# Designing a minibinder for a bacterial aldose 1-epimerase family protein

The target is a bacterial protein of the aldose 1-epimerase family.

Target sequence: MDIHRLHLDTPKGSSAPSRSAPSLGATISAAISAAGAELQSLRFGDAEVLWDAGPLWPRHAPLLFPIVGTLKGGSGFALPRHGFARDHAFAWISRSENACVLELRDDAETRACYPFPFQLRVSYSLDEAGFHMGLELRNPGEGPLPASLGLHPAFRWPLAPGLAKSAHRLVFDEQEPGPLRRLDHEGLLTPAQHPTPILDRVLPLHDGLFSEDALLFLEPRSQGLRLEAEGGPALAFQWEGFQHLGIWAKPAEGPEAGPGFLCIEPWSGYADPADWNGAFSDKPGSFVLAPGGSRRWSFGISRA

Starting binder sequence: SFREFLLARMDDEQKERFEEFVAEFKEKFPEVSEEQIYSLQMSMYFRLGGDADAMLDELTPELREAAAEGSPSQLLDYLR

The predicted pose of the binder on its target:
Amino acid sequence: MDIHRLHLDTPKGSSAPSRSAPSLGATISAAISAAGAELQSLRFGDAEVLWDAGPLWPRHAPLLFPIVGTLKGGSGFALPRHGFARDHAFAWISRSENACVLELRDDAETRACYPFPFQLRVSYSLDEAGFHMGLELRNPGEGPLPASLGLHPAFRWPLAPGLAKSAHRLVFDEQEPGPLRRLDHEGLLTPAQHPTPILDRVLPLHDGLFSEDALLFLEPRSQGLRLEAEGGPALAFQWEGFQHLGIWAKPAEGPEAGPGFLCIEPWSGYADPADWNGAFSDKPGSFVLAPGGSRRWSFGISRA
Amino acid sequence: SFREFLLARMDDEQKERFEEFVAEFKEKFPEVSEEQIYSLQMSMYFRLGGDADAMLDELTPELREAAAEGSPSQLLDYLR
């Protein structure tokens, strides 16, 4: 496995008071795989906050490109769910103790299923404010580049040993009126709209939320949220450049269900609507980069 | 289609192995659609650097392990 490790020594501000300090330390470390440019570990002190790709779900934090979710069958391109980037090796552009940059460019194999030139750069860095991920997609071609892009990081739920899953909640930066959207059993977006489960910016967490798969918000107002354990640690998340938000976990089954994960998924794009029947270039949620154009996204994580 | 993508990259021996894998998967787990099987294969094909033999070599023991456990879920969760 081609892995680069990032480390930030104890920052000067690491002794400042934090609700997370008993469980999540001030030093930061991360592990990045060239396979999919995937974040595979994020530690605050000795505490791992990222899901470990255990039996419940065999991924950590996949990067989604050039589609998010499932394409409806029929015509267009043969793209697997969530695209090919998470399964492709990226090239290292630069590596240091506290930062790295990776790049994926189109090649013969990607063009056989997605016939567009592209350059996708992913940067990771650590500083006193926390963990930072940046993405830049460039269209080096002479035609329009239709795409989607998303993040799919999974965090441990519960956040630390000894905490109950039911003691956790999400606190959104803004009121989130919904509507809530869902996927069908084939992973396509259903037309139904449901009342938001988020009240006064808070979503109390429990496995029942995910009994009908992911929670999707196609028009969220927030650009950040906190994952909080009652009277315990918290992680703060901030993102920019994304239009949609997914929240997902695999519900625990039976009384012997162990610790799990919670995905916080900012997206620019989403799964095909179940009743949609159009061309890939008109796919709902997709964006289009003009020739020579570029687009940027960012995602940040800090202990709160 | 995923099937057409994969077959275009295979010689006759690899195509035979490919078809045998799909048949075994459907026999063990008839509830799983062919499109899911092909999507899994395509995902693994990319992960292994575009190598059809490596993809089949990786997936075959995983399918047999899933069959011994009685569930395709760990294997298909790779697609989630």
């Amino acid at each position: 496995m081609d892995i680069h490790r990032l480390h930030l020594d104890t920052p000067k501000g690491s002794s400042a008071p934090s609700r997370s300090a008993p469980s999540l330390g001030a030093t930061i470390s991360a592990a990045i795989s060239a396979a999919g440019a995937e974040l595979q570990s994020l530690r605050f002190g000795d505490a791992e906050v990222l899901w470990d790709a255990g039996p419940l779900w065999p991924r950590h934090a996949p990067l989604l490109f050039p589609i998010v979710g499932t394409l409806k069958g029929g015509s267009g391109f043969a793209l697997p769910r969530h695209g090919f980037a998470r399964d492709h090796a990226f090239a290292w552009i630069s590596r240091s103790e506290n930062a790295c940059v990776l790049e994926l460019r189109d090649d013969a194999e990607t063009r056989a299923c997605y016939p567009f030139p592209f350059q996708l750069r992913v940067s990771y860095s650590l500083d006193e404010a926390g963990f930072h991920m940046g993405l830049e997609l460039r269209n080096p071609g002479e035609g329009p580049l239709p795409a989607s892009l998303g993040l799919h990081p999974a965090f441990r739920w519960p956040l630390a040993p000894g905490l109950a899953k039911s003691a956790h909640r999400l606190v959104f930066d803004e009121q989130e009126p919904g509507p809530l959207r869902r996927l069908d059993h084939e992973g396509l977006l259903t037309p139904a709209q449901h009342p938001t489960p988020i009240l006064d910016r808070v979503l109390p967490l429990h496995d029942g939320l995910f009994s009908e798969d992911a929670l999707l918000f196609l028009e969220p107002r927030s650009q950040g949220l906190r994952l909080e354990a009652e009277g315990g640690p918290a992680l703060a998340f901030q993102w920019e450049g994304f239009q949609h938000l997914g929240i997902w976990a695999k519900p625990a089954e039976g009384p012997e269900a162990g610790p799990g994960f919670l995905c916080i998924e900012p997206w620019s794009g989403y799964a095909d609507p179940a009743d949609w029947n159009g061309a890939f270039s008109d796919k709902p949620g997709s964006f289009v980069l003009a020739p020579g154009g570029s687009r940027r996204w960012s995602f940040g994580i800090s202990r709160a | 289609s995923f099937r057409e993508f994969l077959l275009a990259r295979m010689d006759d021996e690899q195509k035979e192995r490919f078809e045998e894998f799909v048949a075994e998967f459907k026999e063990k787990f008839p509830e799983v659609s062919e499109e899911q099987i092909y999507s899994l294969q395509m995902s693994m094909y990319f992960r292994l650097g575009g190598d059809a033999d490596a993809m089949l070599d990786e997936l075959t023991p995983e399918l047999r392990e899933a069959a011994a456990e009685g569930s395709p879920s760990q294997l298909l969760d790779y697609l989630r």

All structures here are computed, and every effect on binding is a prediction that no experiment has tested.

Trial 1. The modeled complex suggests that R47->H leaves binding about where it is in the working design, the starting sequence. In binder helix 3, R47 forms a salt bridge with target D87 but also lies near the like charge of target R59. Histidine gives up both the attraction and the repulsion, which may roughly cancel, and keeps the packing and backbone hydrogen bond with D87. Contacts appear elsewhere, including a hydrogen bond from binder S39 to the backbone of target R81, without net benefit. The working design keeps R47.

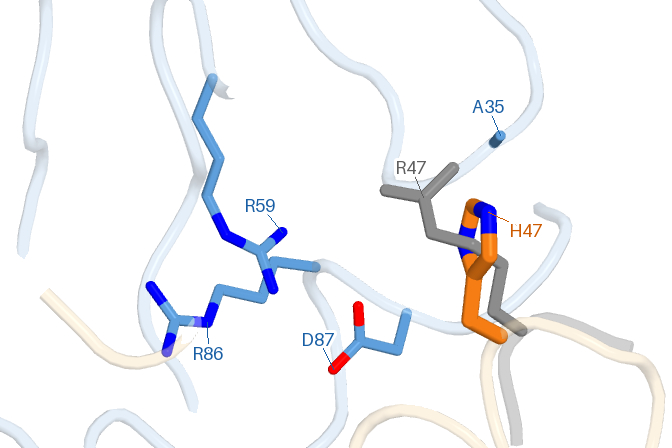
R47->H near target R59, R86 and D87, with the old side chain in gray, the new one in orange and target residues in blue. Dashes in these pictures mark polar contacts in a single prediction; a bond that most other predictions lack is treated as absent in the text.

Trial 2. For F46->Y, the prediction is reduced binding. F46, in binder helix 3, packs against target F84, D87, H88, E109 and C113. Tyrosine stays against F84, D87 and H88 but loses E109 and C113, and it makes no hydrogen bond to the target. The site probably accommodates a plain phenyl ring better than one carrying a hydroxyl. F46 is retained.

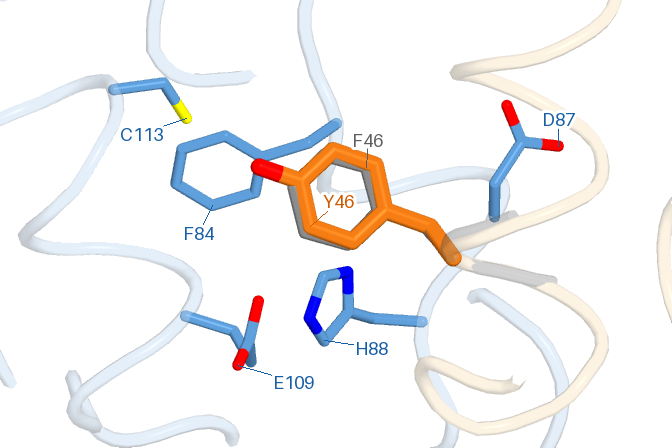
F46->Y with target F84, D87, H88, E109 and C113.

Trial 3. Given R47->E, the variant is expected to fall far short of the working design in binding. Glutamate preserves the packing and backbone hydrogen bond with target D87, but the salt bridge gives way to two neighboring negative charges. Since histidine is tolerated without that bridge, the new repulsion is the likelier cause of the loss. The edit is discarded.

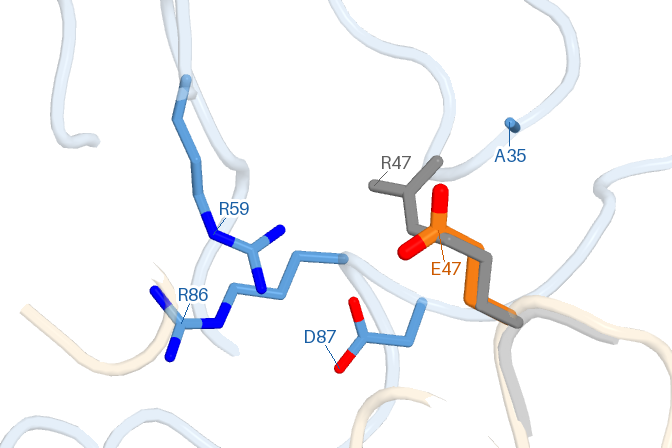
R47->E with target A35, R59, R86 and D87.

Trial 4. The computed outcome of F46->H is a loss of binding. Histidine packs against target H88 and E109 and hydrogen-bonds to E109, but it no longer reaches F84, D87 or C113. Nearby, binder M42 leaves target C113, and binder R47 loses its backbone hydrogen bond with target D87. The smaller, polar ring apparently cannot repay the lost packing with its hydrogen bond. F46 stays.

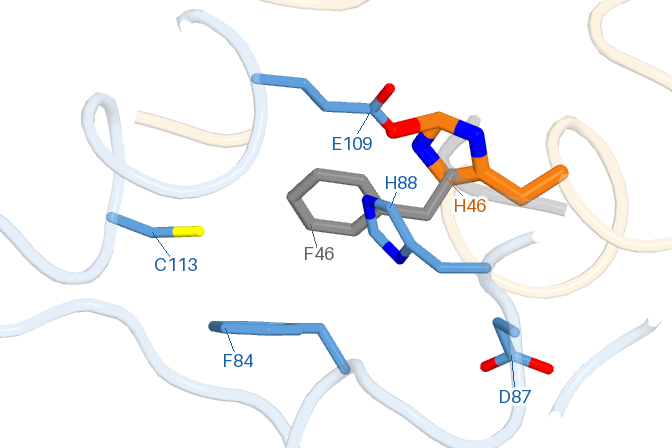
F46->H with target F84, D87, H88, E109 and C113.

Trial 5. The model suggests that S39->D tightens binding relative to the working design. The serine, in binder helix 3, only grazes target P80 and R81. Aspartate packs against both and hydrogen-bonds to the R81 backbone. Binder S43 also gains a hydrogen bond to target R59, while binder M42 loses contact with target C113. Serine makes a bond to the R81 backbone in trial 1 without an overall gain, so the fuller packing may matter here. A negative charge may also suit the neighboring arginine, although no salt bridge forms. D39 enters the working design.

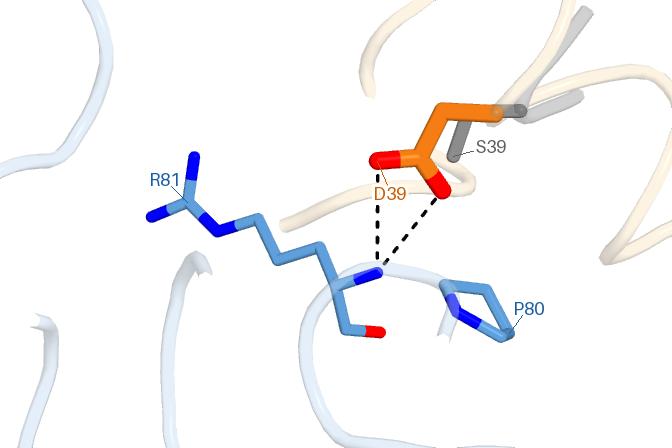
S39->D with target P80 and R81.

Trial 6. For F2->Y, the predicted effect is weaker binding. F2, in binder helix 1, lies against a nonpolar stretch of target loop formed by A78, L79 and P80. Tyrosine hydrogen-bonds to the backbone of target L79 but loses contact with P80. Elsewhere, binder R80 gains packing against target W57, and binder F46 loses it against target E109. A plausible reading is that contact with the proline is worth more than the added polar bond. The edit is set aside.

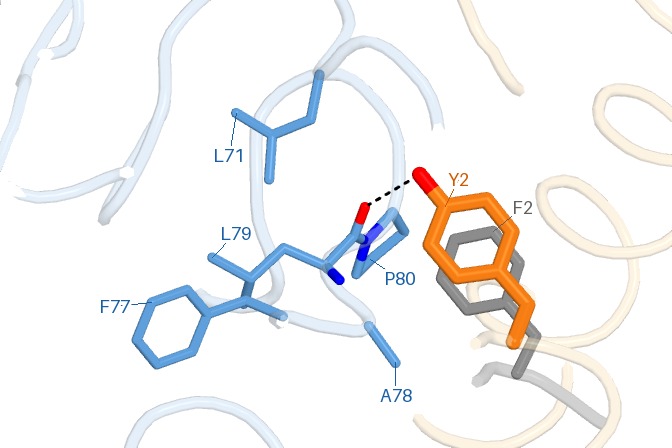
F2->Y with target L71, F77, A78, L79 and P80.

Trial 7. With L79->Y, the variant is expected to bind far less well than the working design. Binder L79, in helix 5, makes backbone hydrogen bonds with target R81 and R86. Tyrosine keeps the bond to R86 but merely packs against R81. Binder Q74 picks up contact with target P55, while the salt bridge between binder R9 and target E109 disappears. The bulkier ring may shift how the binder sits, which would account for changes so far away. The leucine is kept.

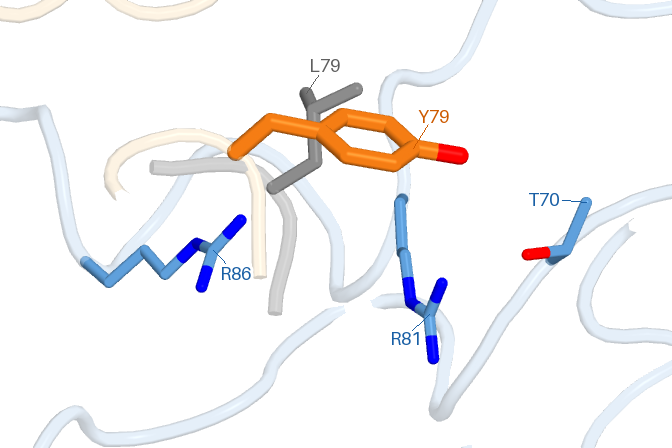
L79->Y with target T70, R81 and R86.

Trial 8. The predicted outcome of F46->L is a large loss of binding. Leucine abandons all of phenylalanine's partners and touches only target P80. Binder S43 loses its hydrogen bond to target R59, and binder R47 loses its backbone bond with target D87. New contacts, including a hydrogen bond from binder Y78 to target D87, evidently do not compensate. Together with the tyrosine and histidine results, this suggests that the site needs a ring that is both flat and nonpolar. F46 remains.

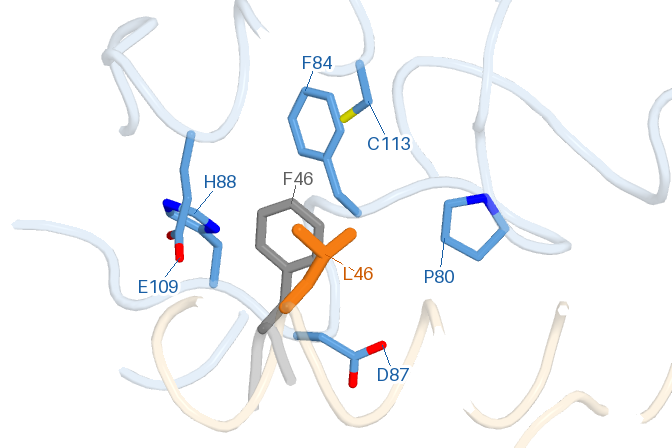
F46->L with target P80, F84, D87, H88, E109 and C113.

Trial 9. The modeled complex indicates that F2->M strengthens binding. Methionine keeps the packing against target A78 and P80 and lets go of target L79. Binder R80 also switches its backbone hydrogen bond from target R86 to target H152. A flexible, nonpolar chain may fit this loop more comfortably than a rigid ring, and unlike tyrosine it stays on P80. The contacts alone, however, do not explain the gain. M2 joins D39 in the working design.

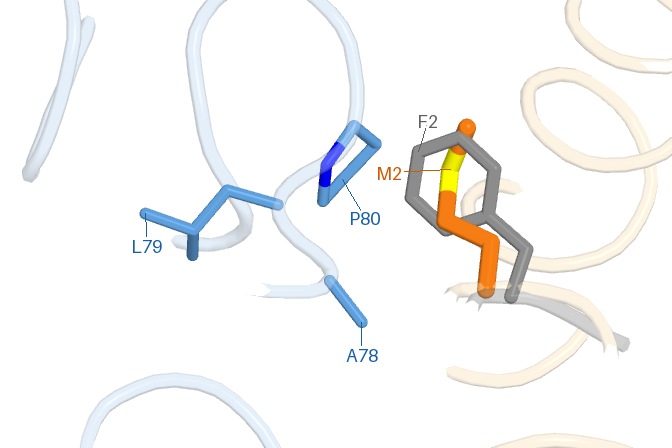
F2->M with target A78, L79 and P80.

Trial 10. For Q41->M, the prediction is essentially unchanged binding. Although position 41 belongs to binder helix 3, neither side chain makes lasting contact with the target, so added hydrophobicity has no obvious partner. Binder F46 loses its packing against target E109 at no evident cost, which suggests that this contact alone does not account for the earlier losses. Q41 is retained.

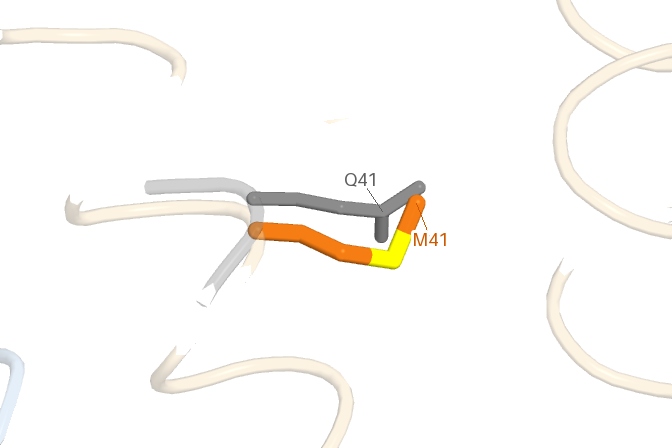
Q41->M, with no target residue near enough to show.

Trial 11. Given K28->Y, the variant is expected to roughly equal the working design in binding. This position in binder helix 2 does not engage the target as either lysine or tyrosine, which probably explains why exchanging a charge for a ring matters so little. Binder M42 gains packing against target A78 and C113 without changing the outcome. K28 stays.

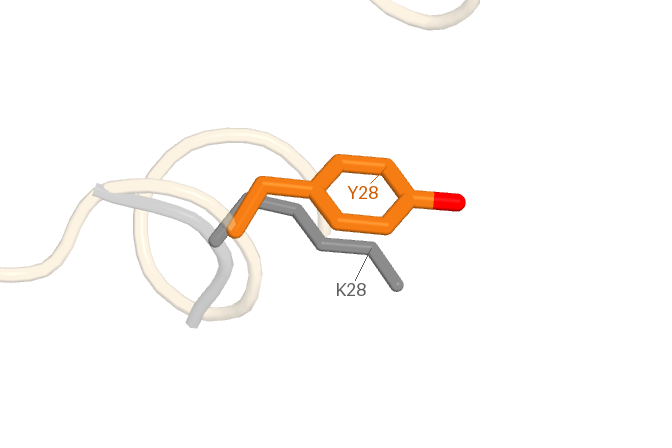
K28->Y, with no target residue in the vicinity.

Trial 12. The computed outcome of Q36->E is no real change in binding. Neither residue at this position in binder helix 3 holds a contact with the target, so the new negative charge, unlike D39, has no direct partner. Among other shifts, binder D77 packs against target K250 and binder F46 again loses target E109. The edit is not carried forward.

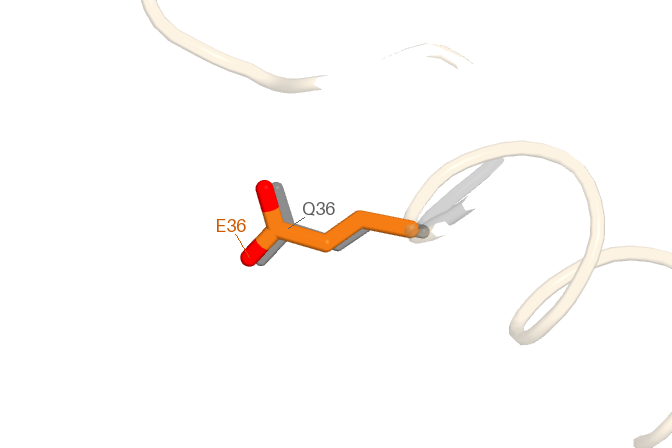
Q36->E, with no target residue close enough to appear.

Trial 13. The model suggests that S71->D makes little difference to binding. Position 71 lies in a binder loop, where neither serine nor aspartate settles against the target. Binder F46 once more loses contact with target E109. The same substitution that helps at position 39 seems to need a neighboring target surface to be useful. S71 is kept.

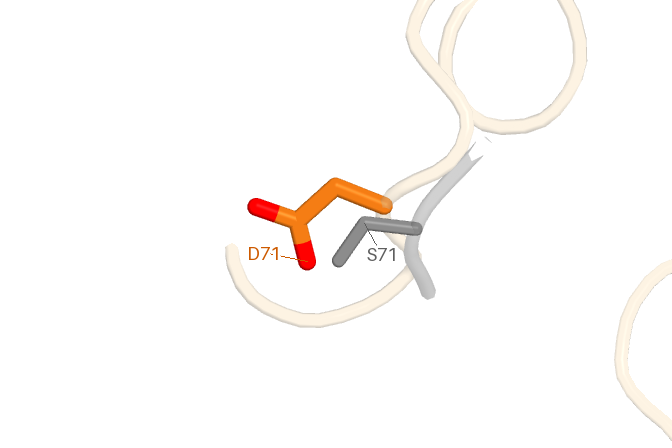
S71->D, with no target residue nearby to draw.

Trial 14. For R9->K, predicted binding is about the same. In binder helix 1, either side chain forms a salt bridge with target E109, so the positive charge seems to matter more than the group that carries it. Binder R80 moves its backbone hydrogen bond from target H152 back to target R86, suggesting that this switch is not the source of the gain in trial 9. R9 is retained.

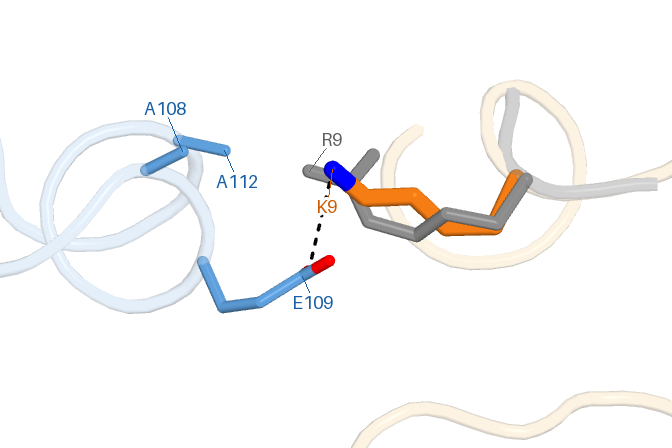
R9->K with target A108, E109 and A112.

The best design overall is that of trial 9, carrying S39->D and F2->M. It is predicted to bind far better than the starting design, and its interface is modeled with confidence.

Final binder sequence: SMREFLLARMDDEQKERFEEFVAEFKEKFPEVSEEQIYDLQMSMYFRLGGDADAMLDELTPELREAAAEGSPSQLLDYLR

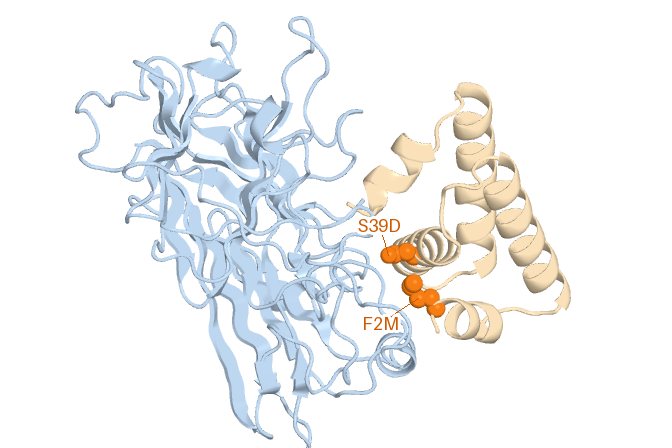
The whole final complex, with the target in pale blue, the binder in pale orange and the side chains that differ from the start as orange spheres.

Against this target, the predictions favor phenylalanine at binder position 46, packed among target F84, D87, H88, E109 and C113. Around target P80, they favor methionine at binder position 2 and aspartate at 39, which also bonds to the backbone of target R81. Binder position 47 accepts arginine or histidine beside target D87, and position 9 accepts arginine or lysine opposite target E109. Leucine is preferred to tyrosine at binder position 79, whose backbone bonds to target R86.

Other modeled contacts are never tested by an edit. They include binder F5 against target A112 and C113, hydrogen bonds from binder S43 and Y45, and salt bridges from binder D77 to target K250 and from binder R80 to target D213.

The predictions argue most strongly against a negative charge at binder position 47, leucine at 46 and tyrosine at 79. They also disfavor polar rings at 46 and tyrosine at 2, even where these add a hydrogen bond. The edits at binder positions 28, 36, 41 and 71, which have no steady hold on the target, offer no predicted benefit.